# Designing a nanobody against a BolA family regulator

A site built from a helix and neighbouring β-strands poses a mixed chemical problem. Its hydrophobic side chains favor burial, but they lie among arginines, histidines and serines, which give up water at a cost unless they find suitable partners. The target here, a BolA family transcriptional regulator from Alphaproteobacteria, presents such a surface. All structures and outcomes below are computed, by predicting each complex and scoring its interface, and none is measured.

The target sequence, possibly one domain of the protein, is: MGKIAAAIKEKLTIAFNPSQLEVRDESHKHAGHAGHAAHAAEHGSSGESHFHVIIRSEKFDGLSRLAKHRAVMEVLDEEMKLIHAFSLDADC

The starting nanobody is: QLQLVESGGGLVQAGGSMRLSCAASGSISGYIMGWHRQAPGKQRELVAAIDDVDTMYDDSVKGRFTISRDNTKNTVYLQMNSLKVEDTAVYYCARDGLRPGYFDYWGQGTQVTVSS

This is the structural model for those sequences.
């Protein structure tokens, strides 16, 4: 598990105490993409550029689609600056 | 496939106002709609987002920009007030898809240029 993935997992665990958390590094699906190599070199990451997160937490109860997204993005502010793409499946 | 067409951009003096529109070819109800911008040499950044019940703004535009929507026209608006030179960018409208908050559909963009 790379450095960015570990940080995402740790921060989301602390913030949401989730019943389910999966942090998937999907950068390999984008290998050979021209921006991938440049992104990795610029940020010092060896290819951690695309993530899909599945998270289930009672802290999402009563939140709208946008509010769930906002809550996760606020926790991951630093990591969002370092990666190219992020997708999220957040629910109770 | 869903198409998004931005309009309303142009040249405006600092301190001025401008309203952007984004016309969708299909329903926007139930989705997150967003305005993003990209200045020359910079990465595209989220400016504002809206769903059926809630809005979200980047801190740099809070109090100056207002996102709104008209579901009967499948149209999203960005009212931009107190414009600054730093707001100069191409503005893109976007909609999410099956993954909430992951914007799958993008417009071609409209240029906003703020001069001093």
């Amino acid at each position: 598990m790379g450095k960015i993935a570990a940080a995402i997992k740790e921060k989301l665990t602390i913030a949401f105490n989730p019943s389910q958390l999966e942090v998937r590094d999907e950068s390999h699906k984008h290998a050979g993409h021209a921006g991938h190599a440049a992104h990795a070199a610029e940020h010092g990451s060896s290819g951690e550029s695309h993530f899909h997160v599945i998270i289930r937490s009672e802290k999402f109860d009563g939140l709208s689609r946008l509010a769930k997204h906002r809550a996760v993005m606020e926790v991951l502010d630093e990591e969002m600056k370092l990666i190219h793409a992020f997708s999220l499946d957040a629910d109770c | 496939q869903l198409q998004l067409v931005e309009s309303g951009g142009g040249l405006v003096q600092a301190g001025g106002s401008m309203r952007l529109s984004c016309a969708a070819s299909g329903s926007i109800s139930g989705y997150i709609m967003g305005w993003h911008r990209q200045a020359p040499g910079k990465q595209r950044e989220l400016v504002a987002a809206i769903d059926d019940v809630d809005t979200m703004y980047d801190d740099s535009v809070k109090g100056r920009f207002t996102i709104s929507r008209d579901n009967t026209k499948n149209t999203v608006y960005l009212q931009m007030n107190s414009l600054k030179v730093e707001d100069t960018a191409v503005y893109y409208c976007a909609r999410d898809g099956l993954r909430p908050g992951y914007f799958d559909y993008w417009g071609q963009g409209t240029q906003v240029t703020v001069s001093s």

Residues are numbered sequentially along each chain, without an antibody numbering scheme. In each round, a script makes substitutions in the best design so far, within the binding loops CDR1, CDR2 and CDR3. The starting nanobody has no reliably predicted position on the target.

## The three binding loops

Round 1 combines D51H in CDR2 with R99D in CDR3, and the pair is predicted to be harmful. One loop loses a negative charge, while the other exchanges a positive charge for a negative one. Neither design is placed reliably, so no contact explains the decline.

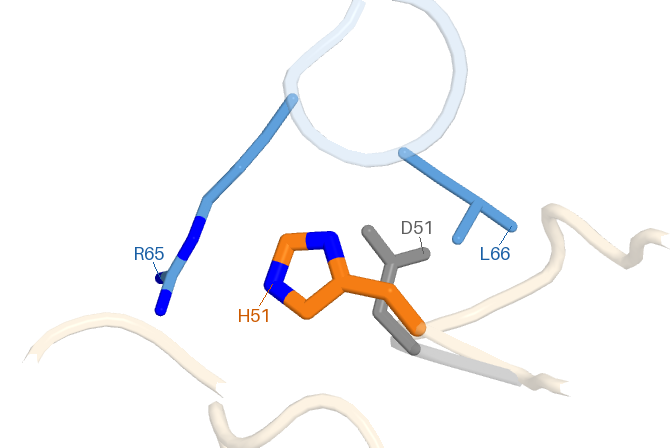
D51H near target R65 and L66, with the old binder laid onto the new pose, the old side chain gray, the new one orange and the target's residues blue. Dashes in these pictures mark polar contacts in a single prediction; only those that persist from model to model count as bonds in the text.

Round 2 makes P100D in CDR3, which scores about level with the starting design and is not retained. Aspartate frees the backbone from proline's ring and adds a charge, but the binding geometry remains uncertain.

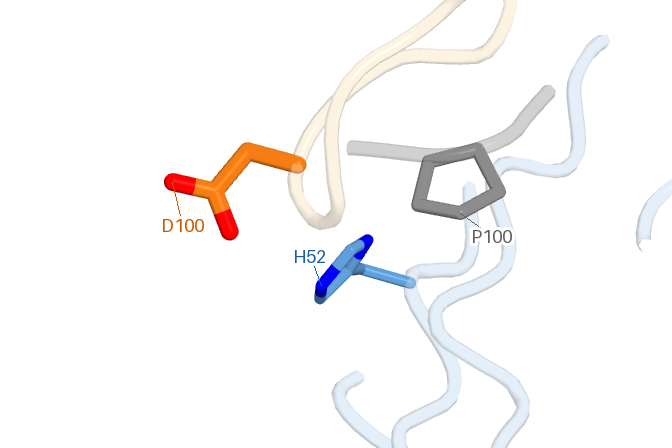
P100D beside target H52, with the old binder superimposed on the new pose.

In round 3, D51T and V53L in CDR2 accompany Y102V in CDR3, and the modelled interaction gets weaker. The binder loses a carboxylate and an aromatic ring and gains bulk at position 53. Without a dependable pose, the cause stays unknown.

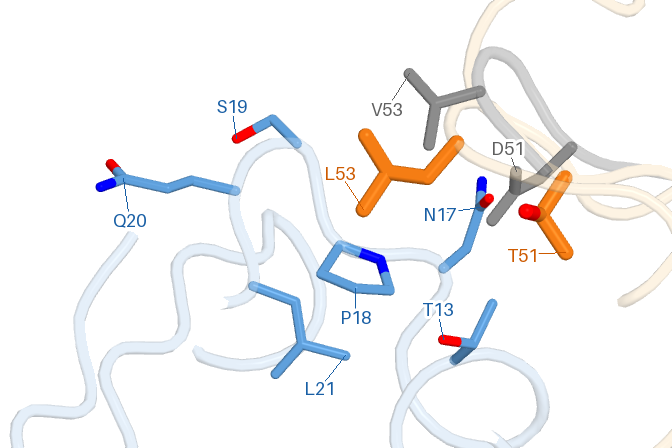
D51T and V53L with target T13 and N17 through L21, the old binder overlaid on the new pose.

Round 4 tests I32T alone in CDR1, and it scores below the starting design. Threonine keeps isoleucine's branching but is smaller and more polar. A preference for hydrophobic bulk is plausible, although neither model offers trustworthy contacts to support it.

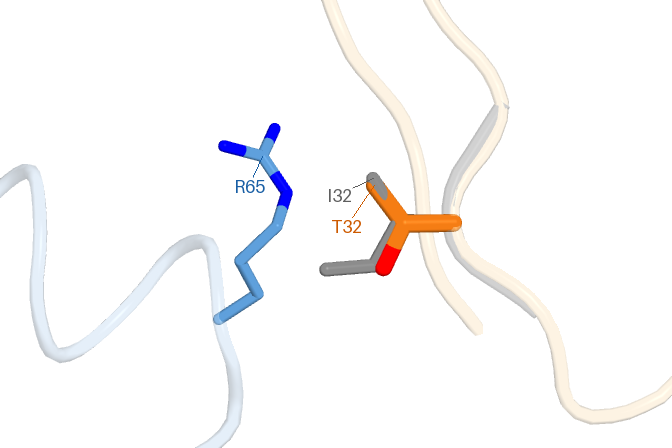
I32T near target R65, with the old binder laid onto the new pose.

## The middle of CDR3 and its CDR2 neighbours

Round 5 pairs L98K with Y102N, and the combination is predicted to be harmless but brings no gain. Both substitutions make CDR3 more polar, yet the nanobody still finds no definite orientation, and the starting design stays.

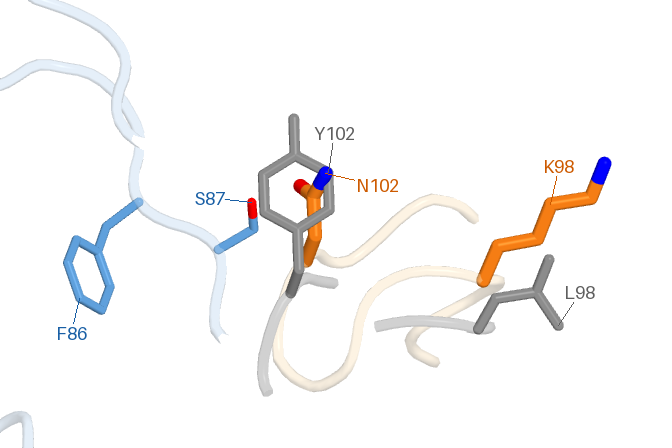
Y102N and L98K, shown with target F86 and S87.

Round 6 introduces G101Y in CDR3, leaving the modelled interaction essentially unchanged. A large ring in place of glycine offers new surface for packing, but it does not settle the pose and is not carried forward.

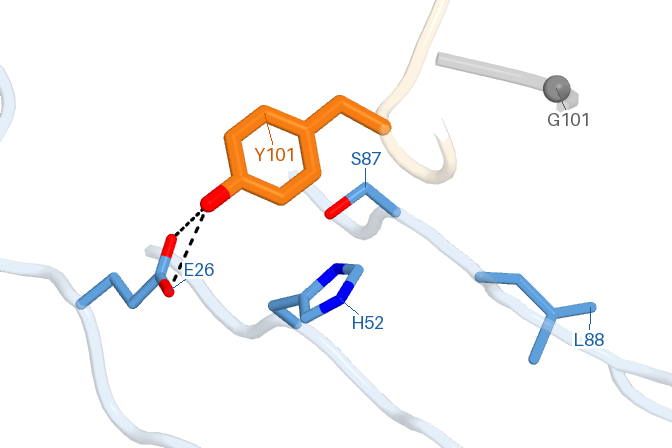
G101Y with target E26, H52, S87 and L88, the old binder overlaid on the new pose.

Round 7, with R99L and Y102L, also scores about the same as the starting design and is set aside. The two aliphatic side chains remove a charge and a ring from CDR3 without producing a credible interface.

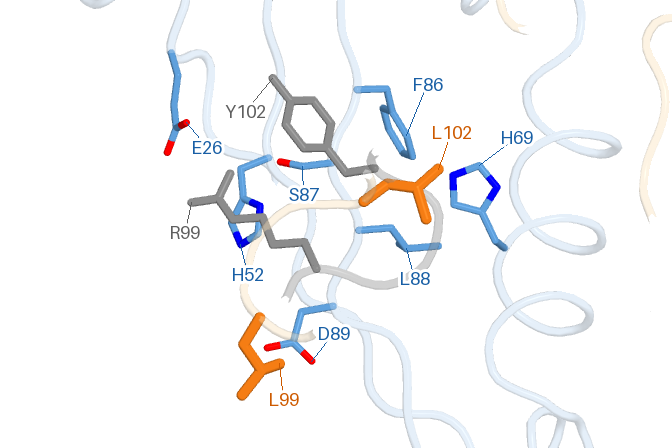
R99L and Y102L with target E26, H52, H69 and F86 through D89.

Round 8 makes D54L in CDR2, which is predicted to be harmful. Leucine cannot form the side-chain hydrogen bonds available to aspartate, so this position may need polarity. That inference rests on chemistry alone, since both poses are uncertain.

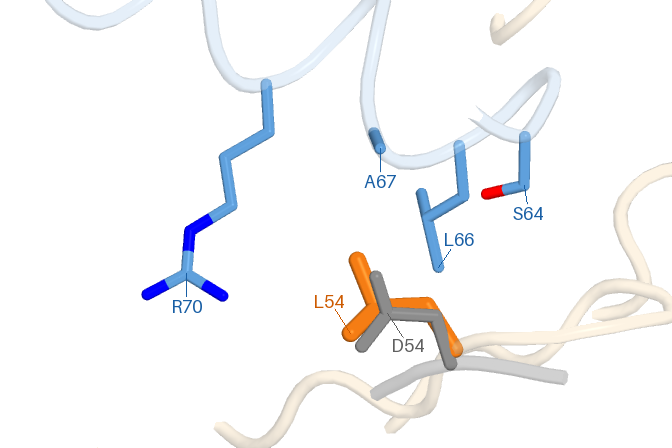
D54L with target S64, L66, A67 and R70.

Round 9 makes R99Y in CDR3, and it scores above the starting design, becoming the best design so far. The nanobody now has a credible pose, in which its Y99 hydrogen-bonds to target H69 and lies against H69, M73, M80, F86 and L88. Tyrosine seems suited to this patch because it combines a broad ring for the hydrophobic residues with a group able to form hydrogen bonds, whereas arginine's charge would be costly to bury. Aspartate and leucine bring no such gain in earlier rounds, though each comes with a second substitution.

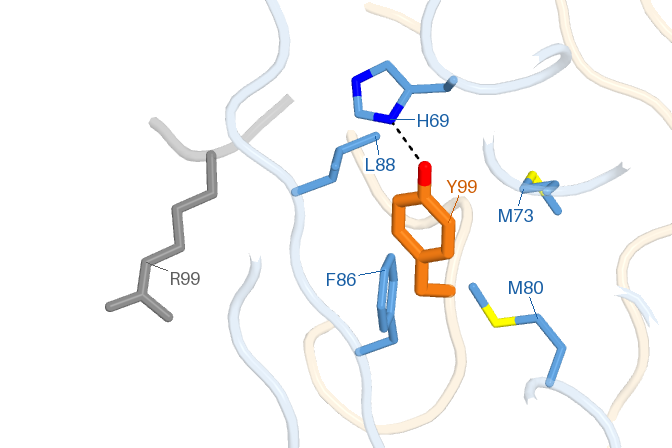
R99Y among target H69, M73, M80, F86 and L88, with the old binder laid onto the new pose.

Round 10 adds I50V in CDR2 and G101F and Y102N in CDR3, and the modelled interaction gets stronger, so all three are kept. Binder G101 only grazes target H84 and A85, whereas F101 rests against L66 and H69 on the helix. Binder Y102 lies against target S87, while the smaller N102 merely brushes F86 and S87. Position 50 has marginal contact with target L66 both before and after.

The pose also shifts. Binder D51 gains a hydrogen bond to target S64, and the backbones of G97 and K98's predecessor L98 gain hydrogen bonds to target R65. In exchange, binder A49 loses its packing against L66, and L98 loses its packing against L66 and H69. The phenyl ring may take over the helix from L98 and let the loop backbone meet R65, but no substitution is isolated, so the credit belongs to the set.

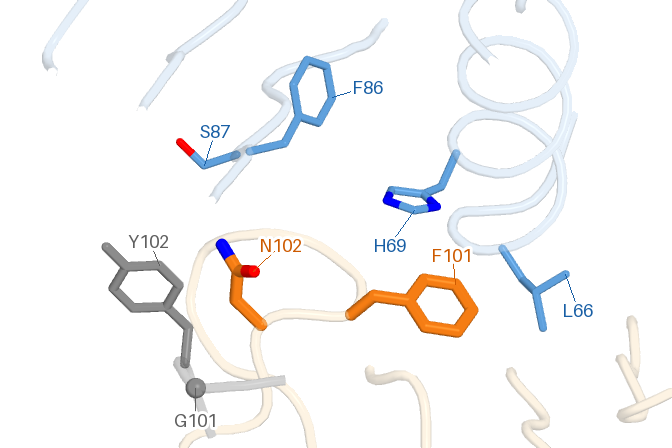
Y102N and G101F with target L66, H69, F86 and S87, the old binder superimposed on the new pose.

Round 11 combines D54N in CDR2 with L98K in CDR3, and the pair is predicted to be helpful and joins the best design so far. Binder N54 keeps the hydrogen bond to target S64, K98 keeps the backbone hydrogen bond to target R65, and V53 newly packs against S64. Asparagine preserves aspartate's size and polarity without its charge, while lysine may suit a position that has lost its hydrophobic contacts. The contacts change little and do not reveal which substitution matters. L98K and Y102N, both now retained, bring no gain together in round 5, so any benefit from them probably depends on the surrounding sequence.

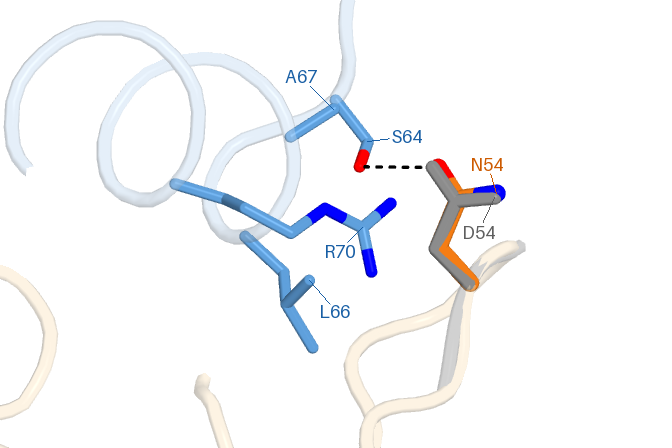
D54N with target S64, L66, A67 and R70.

## The target's strands and the start of its helix

Round 12 makes T55I in CDR2 and Y99N in CDR3, and the variant scores far below the best design so far. In the parent, binder Y99 has moved from its round 9 location and now covers target H52, S87 and D89 on the strands, while the T55 backbone hydrogen-bonds to target R70. The variant cannot be placed with confidence. Asparagine is probably too small to replace the ring, although isoleucine may also disturb CDR2.

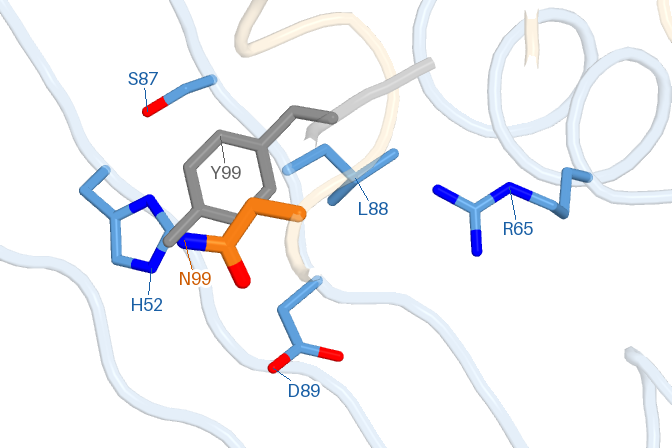
Y99N with target H52, R65, S87, L88 and D89.

Round 13 combines G30K in CDR1, N54Y in CDR2 and Y99N in CDR3, and the modelled interaction gets much weaker. Beforehand, binder G30 skims target R65, N54 hydrogen-bonds to S64 and Y99 covers the strands; afterwards no reliable pose remains. The recurrence of Y99N casts suspicion on the lost ring. However, a bulky residue at 54 or a lysine near the positive R65 could also be responsible.

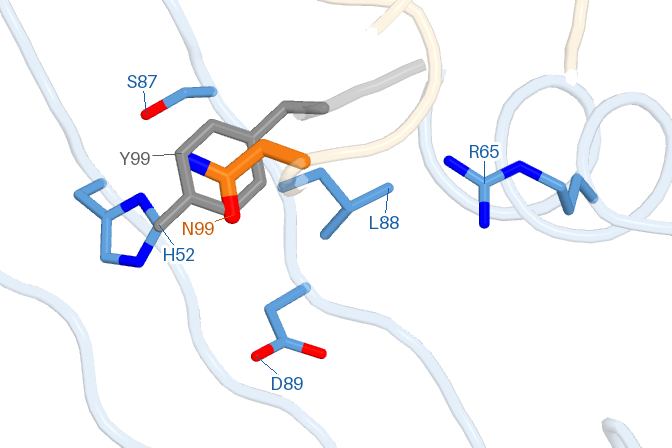
Y99N in the round 13 variant, with target H52, R65 and S87 through D89.

Round 14 pairs G30L in CDR1 with D51K in CDR2 and is predicted to be very harmful. In the parent, binder D51 hydrogen-bonds to target S64 and to the backbone of R65 and L66, and also packs against L66. The first turn of a helix exposes backbone NH groups, which suit a carboxylate and offer nothing to lysine's positive amine. The variant adopts a different pose, with K51 against target I14 and close to the like charge of target K59, while L30 has no consistent partner. Losing the helix contacts is a plausible cause, but G30L may contribute.

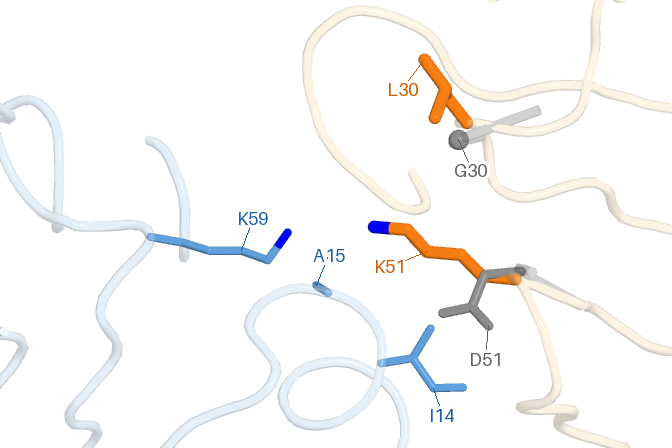
D51K and G30L with target I14, A15 and K59, the old binder laid onto the new pose.

Round 15 makes V50I and D51V in CDR2, and it scores far below the best design so far. Binder V50 has only glancing contact with target L66, whereas D51 supplies the hydrogen bonds at the start of the helix. Valine's side chain can make none of these, and the pose becomes uncertain. Because isoleucine at 50 is compatible with a credible pose in round 9, D51V is the likelier cause, though it is not tested alone.

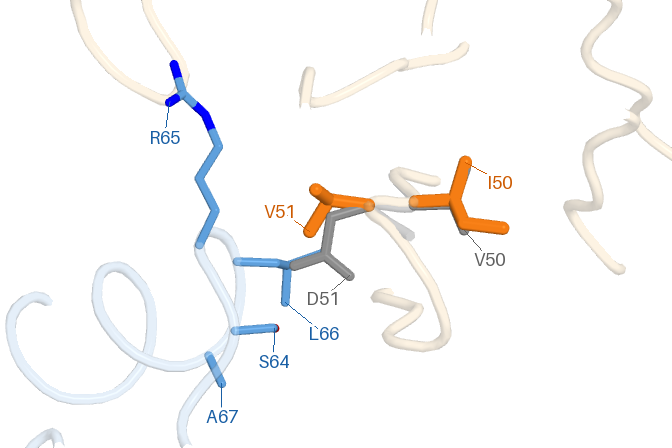
D51V and V50I with target S64 through A67, the variant laid onto the earlier design's pose.

## The loops around target R65

Round 16 tests G30L by itself in CDR1, and the modelled interaction gets much weaker. Glycine and leucine both make only slight contact with target R65, so the contacts do not explain the loss. The loop may need glycine's small size or backbone freedom. The result also shows that the decline in round 14 cannot be assigned to D51K alone.

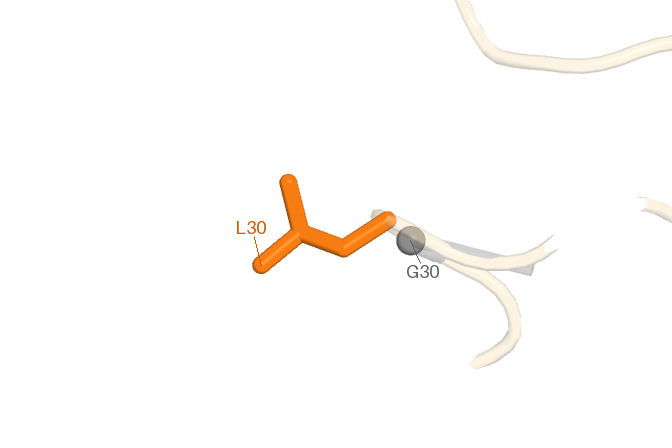
G30L, with no target residue close enough to be drawn.

Round 17 makes P100W in CDR3, which is predicted to be severely harmful. Binder P100 sits against target R65 and H69, and with tryptophan the nanobody has no dependable placement. The compact proline probably both fits the helix surface and shapes the loop, while an indole may be too large. The neutral result for P100D in round 2 comes from a design with no settled interface to lose.

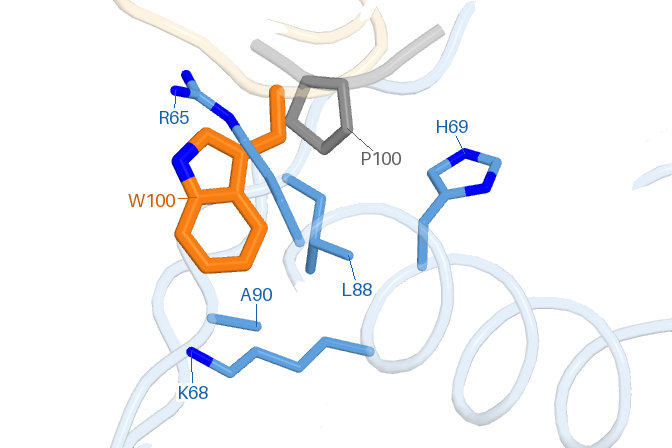
P100W with target R65, K68, H69, L88 and A90.

Round 18 makes K98F in CDR3, and the variant scores far below the best design so far. The backbone hydrogen bond to target R65 survives, leaving the decline unexplained by contacts. One possibility is that this pose accommodates a flexible, polar side chain at 98 more readily than a rigid, hydrophobic ring.

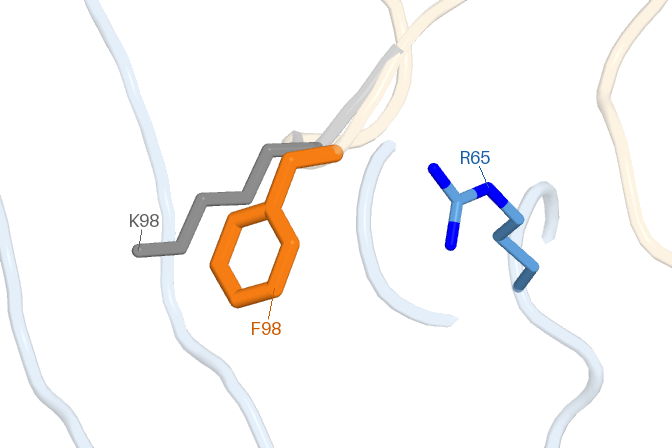
K98F beside target R65.

## The interface as a whole

The best design overall comes from round 11 and carries I50V, D54N, L98K, R99Y, G101F and Y102N. It scores far above the starting nanobody, and its interface is predicted with confidence.

Its sequence is: QLQLVESGGGLVQAGGSMRLSCAASGSISGYIMGWHRQAPGKQRELVAAVDDVNTMYDDSVKGRFTISRDNTKNTVYLQMNSLKVEDTAVYYCARDGKYPFNFDYWGQGTQVTVSS

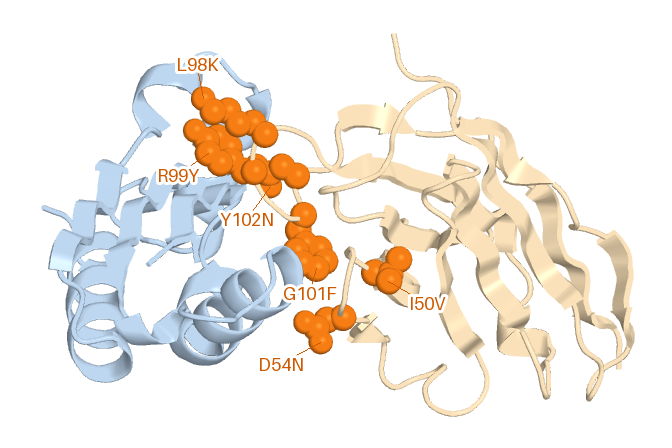
The whole final complex, with the target pale blue, the binder pale orange and the side chains that differ from the start as orange spheres.

The predictions favor a binder that meets the start of the target's helix with short, polar CDR2 side chains. Aspartate at 51 engages target S64 and the backbone of R65 and L66, and asparagine at 54 also bonds to S64. Hydrophobic packing surrounds them, with binder V53 against target S64, M56 against L66, and I32 against R65 and L66. The target's arginines receive polar partners: R65 forms a salt bridge with binder D96 and hydrogen bonds with the backbones of G97 and K98, while R70 bonds to the T55 backbone. The roles of M56, D96 and G97 rest on the model alone, since none is varied.

In CDR3, the favored pattern is a flexible lysine at 98, a tyrosine at 99 across the strands, a compact proline at 100 and an aromatic ring at 101 against target L66 and H69. The predictions disfavor leucine in place of binder G30, phenylalanine at 98, tryptophan at 100 and, in the starting design, threonine at 32 or leucine at 54. They also argue against giving up binder D51 or Y99, although that evidence comes from combined substitutions.